# Mutating a minibinder against a Dabb family protein

The target was a Dabb family protein from Gammaproteobacteria.

Target sequence: MIRHILLIQFIDDATPQQLEMVKAAFLAIPNKIEGVLDVEWGENNSPEGKNENYTHCVMMTFSDESGRQSYLPHPEHDALKKVFKPILKDIIVFDYAV

Starting binder sequence: SEREMLREALEEARAVVRIFFEELRRSGTLAQSEVLEEDFDEILALVEEGEAALEAGDLERSRDLYTAARANFLVDAGSEGQAALDAYHRHHHQ

All structures and mutation effects below were computed by a predictive model, not measured.

## 1. E42K

E42, in the binder's helix 2, formed a salt bridge with target K85. Replacing it with lysine lowered predicted affinity, and the binder could no longer be placed with confidence. The reversed charge probably repelled K85.

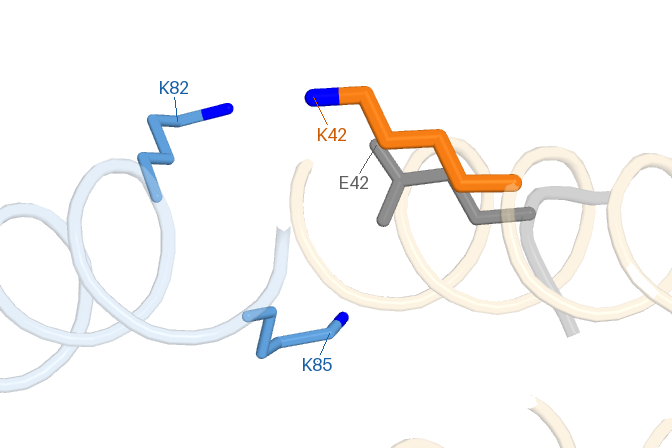
E42K near target K82 and K85, with the old side chain gray, the new one orange and target residues blue. The close-ups each come from a single predicted structure, whose polar contacts are dashed; the discussion ignores those that don't recur across predictions.

## 2. E42Q

The same salt-bridging glutamate became glutamine, similar in size but neutral. Predicted affinity held about level, and the parent sequence was retained. Q42 only grazed target K85, suggesting that the bridge was dispensable and that lysine's positive charge had been the problem.

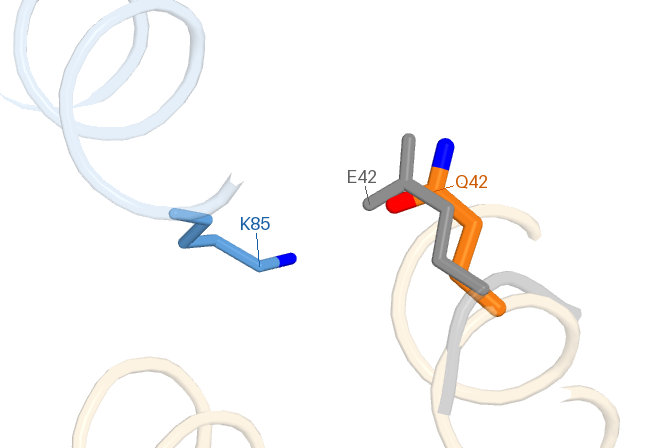
E42Q beside target K85.

## 3. D39L and R70D

Binder D39 in helix 2 paired with target K85, while R70 in helix 3 brushed target D90. With leucine and aspartate in their places, predicted affinity fell and no reliable pose emerged. Either the lost salt bridge or a new acid facing D90 could have been responsible.

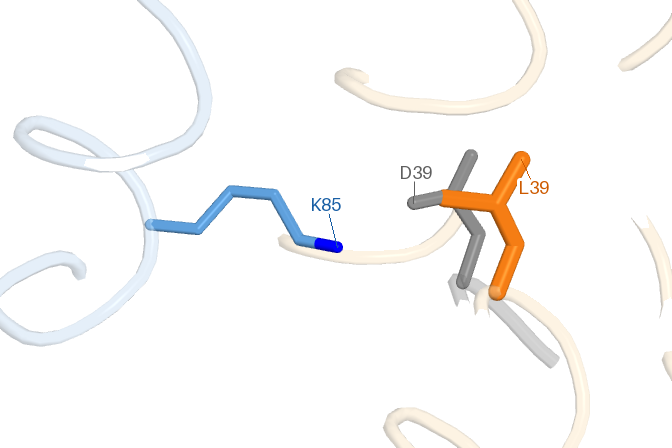
D39L beside target K85.

## 4. V75R and D76H

Two neighbours in helix 3 changed: V75, which packed against target K81, K85 and I91, and D76, which formed salt bridges with both lysines. Predicted affinity dropped, leaving the binder's placement uncertain. Adding arginine and removing an acid plausibly suited this positive patch poorly, though the two effects were not separated.

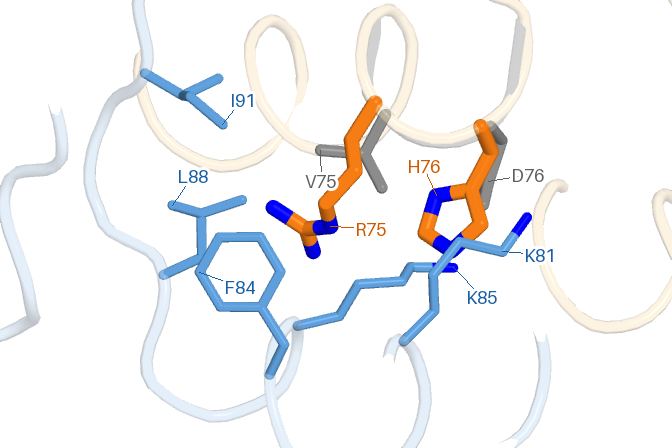
V75R and D76H laid onto the parent's pose, with target K81, F84, K85, L88 and I91.

## 5. E42K and R70Y

Lysine again replaced binder E42, a partner of target K85, and tyrosine replaced R70, which lightly touched target D90. The variant lost predicted affinity and had no dependable pose. E42K alone had done the same, so little could be learned about the tyrosine.

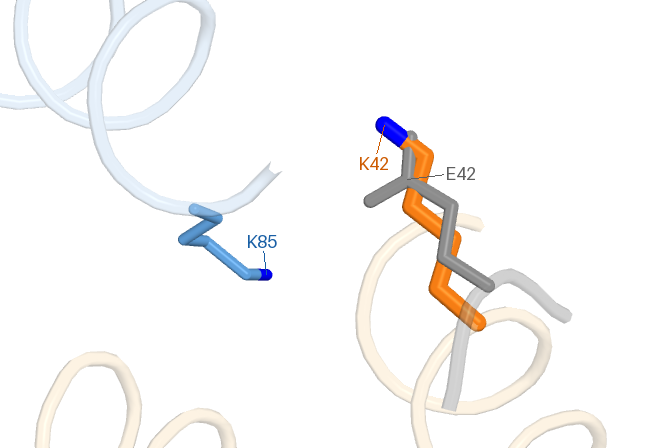
E42K with target K85.

## 6. A52E and T67K

Binder A52 in helix 2 had no stable contact with the target, whereas T67 in helix 3 rested against target D90. Making both charged left predicted affinity essentially unchanged, and neither mutation was kept. K67 still packed against D90 and added a hydrogen bond to target Q9, an extra contact that brought the variant no evident benefit.

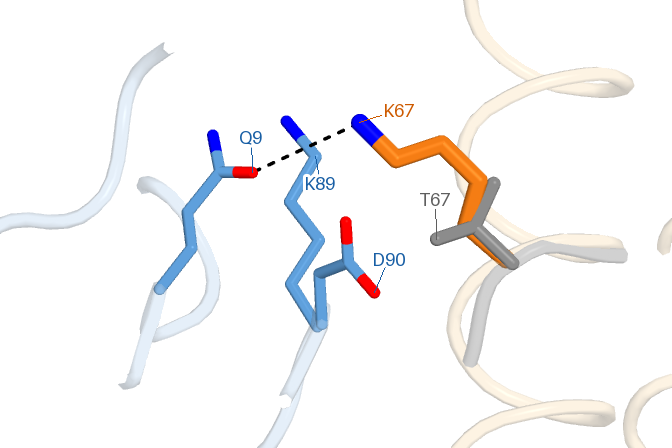
T67K with target Q9, K89 and D90.

## 7. V75W

Tryptophan replaced binder V75, which sat against target K81, K85 and I91. Predicted affinity declined, and the complex could not be modelled confidently. The site probably lacked room for a large ring, which would also fit the earlier loss with a long arginine here.

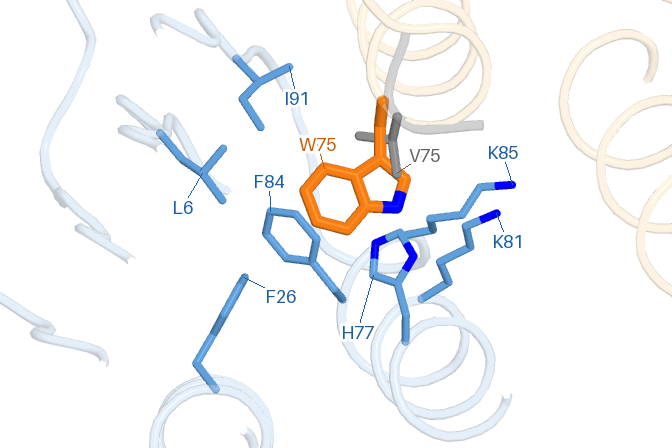
V75W among target L6, F26, H77, K81, F84, K85 and I91.

## 8. T29I and E42D

T29, in a binder loop with no lasting target contact, became isoleucine, and E42, bridged to target K85, was shortened to aspartate. Predicted affinity rose, and this variant became the parent sequence. Neither new residue touched the target consistently, and binder V75 lost its packing against target I91, so the contacts did not explain the gain.

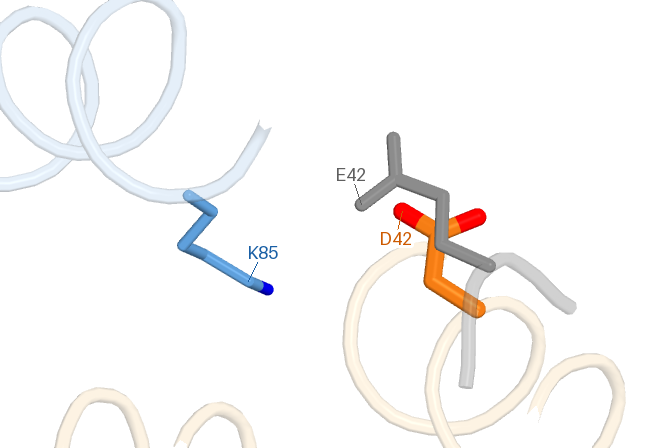
E42D near target K85.

## 9. D42E and D76S

Binder D42, which had no steady partner, reverted to glutamate. D76, which paired with target K81 and K85 and packed against the latter, became serine. The result was a rise in predicted affinity, and both mutations joined T29I in the parent sequence.

S76 hydrogen-bonded to target K85, which E42 just reached. In the binder's loop, I29 and S33 now packed against target P73, and S33 hydrogen-bonded to target D78. This broader footprint may have outweighed the lost salt bridges, but neither mutation could be credited alone.

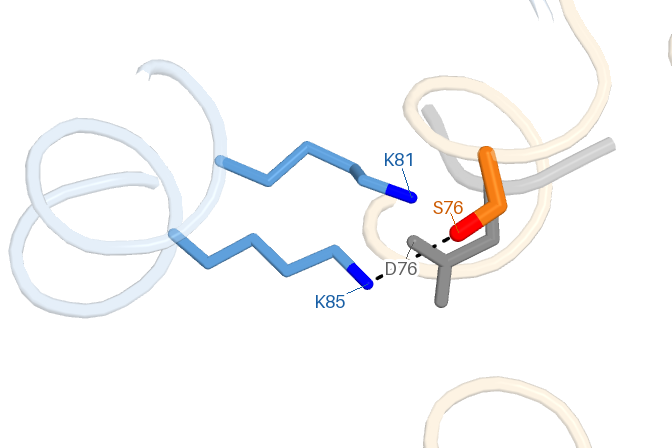
D76S with target K81 and K85.

## 10. Q32V, S33R, N72D and S79Y

Binder loop residues Q32 and S33 lay against target P73, with S33 also hydrogen-bonded to target D78. N72 in helix 3 packed against target K85, and S79 in helix 4 hydrogen-bonded to target R68 and D95. Mutating all four sent predicted affinity sharply down, with no trustworthy pose. Bulky replacements for the two serines may have disrupted close polar contacts, although any of the four could have contributed.

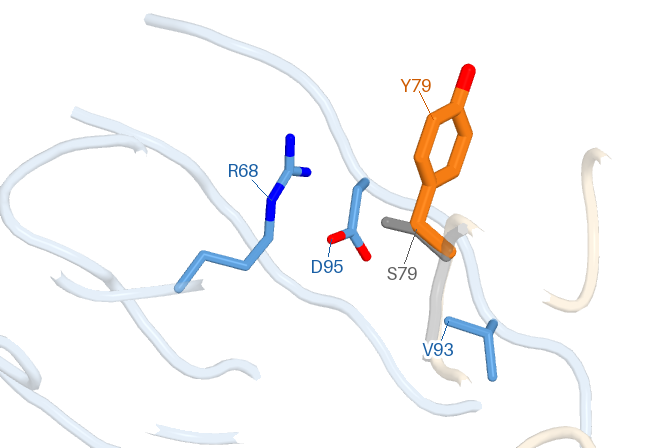
S79Y with target R68, V93 and D95.

## 11. V35A and E42Y

In the binder's helix 2, V35 leaned on target D78 and E42 made marginal contact with target K85. Predicted affinity fell steeply when they became alanine and tyrosine, and the binding geometry was uncertain. Alanine may have removed useful packing, or the aromatic ring may have fitted poorly at the interface edge.

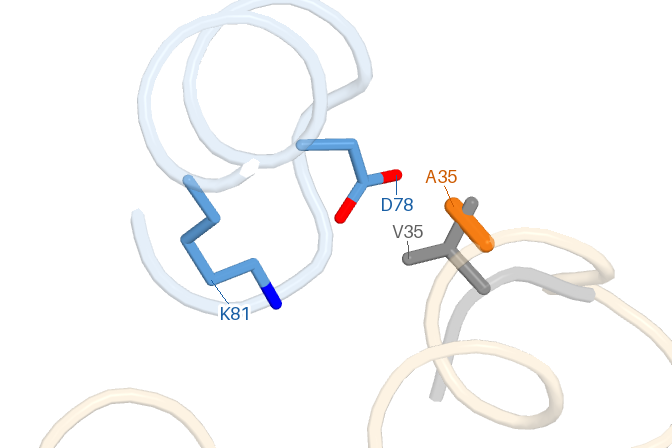
V35A with target D78 and K81.

## 12. L36D

L36 in helix 2, packed against target L72 and P73, was changed to aspartate. This single mutation caused a large fall in predicted affinity. The binder shifted: D36 paired with target K82, D64 and A68 engaged target K89, and I29 and S33 lost their hold on the target. The nonpolar surface of L72 and P73 probably could not compensate a charged group for shedding its water.

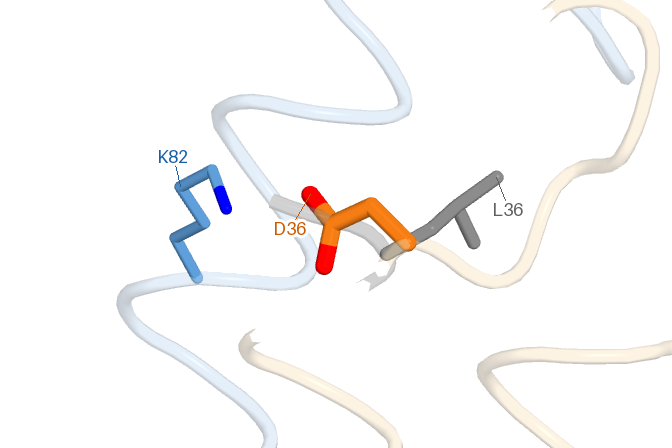
L36D with target K82, the parent binder laid onto the new pose.

## 13. A77M and Q82E

Binder A77 in helix 3 and Q82 in helix 4 only skimmed target L72 and V93, respectively. With methionine and glutamate there, predicted affinity was far lower. Neither kept a steady contact, and the binder moved, losing the I29 and S33 contacts. Its E38 paired with target K82, while its D64 approached the like-charged target D12. Methionine might have crowded the original fit, but the cause was unclear.

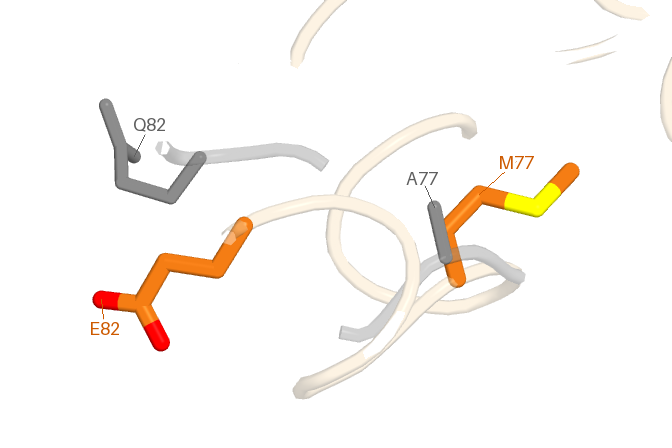
Q82E and A77M, the parent binder laid onto the new pose, with no target residue near enough to draw.

## 14. A71S

A71 in helix 3, nestled against target L88 and D90, became serine. Predicted affinity increased, and the mutation was carried forward. S71 kept the L88 packing and hydrogen-bonded to D90. Serine was apparently small enough to preserve the fit while offering the carboxylate a hydroxyl partner.

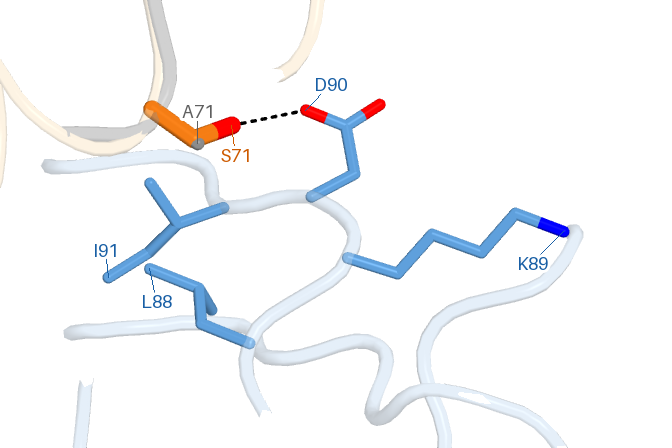
A71S with target L88, K89, D90 and I91.

## 15. L24P

Proline replaced L24, which reached from the binder's helix 1 to target L72. Predicted affinity plunged, and no convincing pose was found. Proline lacks the backbone NH needed for helical hydrogen bonding, so it likely distorted the helix as well as removing a hydrophobic contact.

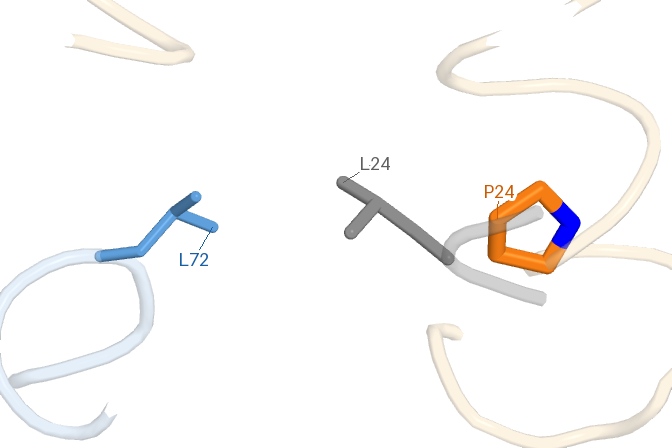
L24P laid onto the parent's pose, with target L72.

## 16. L36V and R70H

Binder L36 covered target L72 and P73, and R70 by now formed a salt bridge with target D90. Substituting valine and histidine greatly reduced predicted affinity and left the pose unresolved. Both side chains are shorter, and histidine is mostly neutral, so either contact could have suffered.

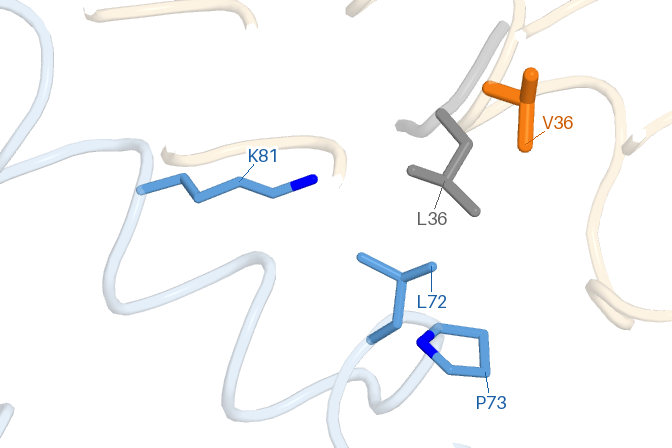
L36V with target L72, P73 and K81.

## 17. S76D

Binder S76, hydrogen-bonded to target K85, returned to aspartate. There was no appreciable change in predicted affinity, and the parent sequence kept serine. D76 regained salt bridges with target K81 and K85, but binder E42 lost the bridge it had by then made with K85, and binder D39 came near the like-charged target D78. These changes may have cancelled out.

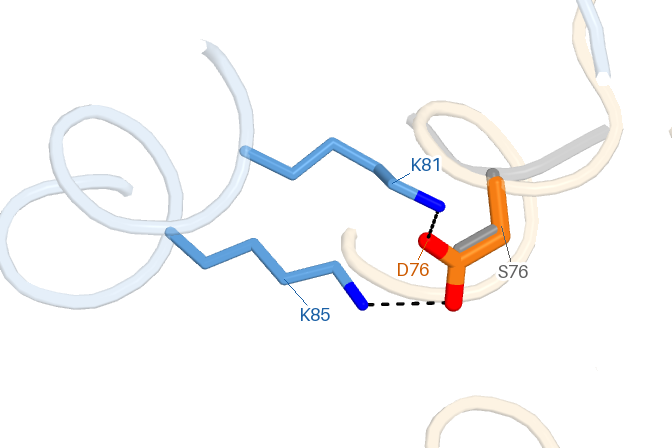
S76D with target K81 and K85.

## 18. E51R, E55R, S76D and A84M

Aspartate again replaced the serine bonded to target K85. It came with mutations at three binder positions lacking stable target contacts: E51 and E55 in helix 2 and A84 in helix 4. Predicted affinity rose, and all four were kept.

D76 bridged to target K81 and K85, while R51, R55 and M84 found no regular partners. Binder Q32 lost its packing with target P73, E42 its bridge to target K85, and V75 a backbone hydrogen bond to target H77. Since S76D alone had made little difference, the other mutations presumably contributed, perhaps through overall charge or helix stability, but the contacts did not show how.

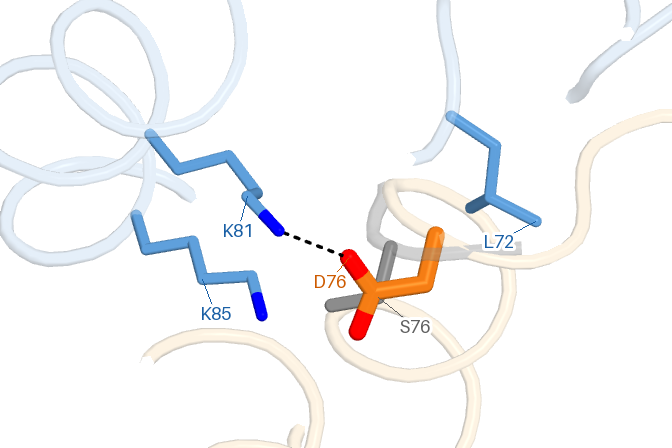
S76D with target L72, K81 and K85.

## The final design

Variant 18 was the best overall, with predicted affinity far above the start. It carried T29I, E51R, E55R, A71S and A84M; positions 42 and 76 had returned to their starting residues.

Final binder sequence: SEREMLREALEEARAVVRIFFEELRRSGILAQSEVLEEDFDEILALVEEGRAALRAGDLERSRDLYTAARSNFLVDAGSEGQAMLDAYHRHHHQ

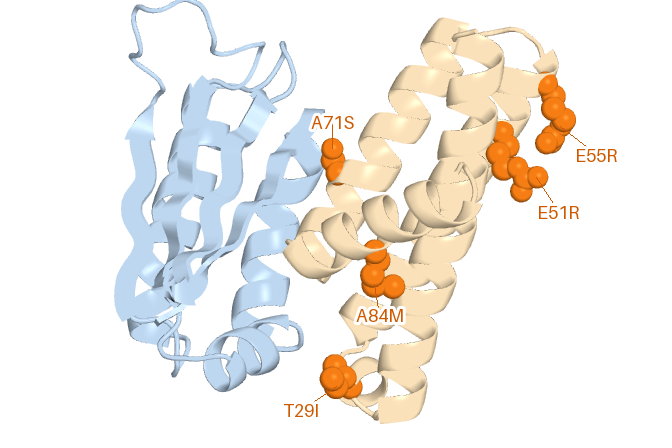
The final complex, with the target pale blue, the binder pale orange and side chains that differ from the start as orange spheres.

## What this target wants from a binder

The predictions favored hydrophobic cover for target L72 and P73, supplied by binder L24, I29 and L36, with S33 and V35 meeting nearby target D78. Small hydrogen-bonding side chains also suited other target acids: binder S71 at D90 and S79 at D95. A71S was the only single mutation to raise predicted affinity. Binder R70 added a salt bridge to target D90, and L74 packed against target I91.

Around target K81 and K85, the preferred arrangement was a compact nonpolar residue at binder position 75, surrounded by acidic or neutral polar side chains. Binder D39 and D76 made the final salt bridges, although serine served about as well at 76, as did glutamine at 42.

The predictions argued against lysine at binder position 42, tryptophan at 75, aspartate at 36 and proline at 24. Bulky residues at 33, 77 and 79, and replacements for V35, D39 or R70, were also suspect, though only on the evidence of combined mutations.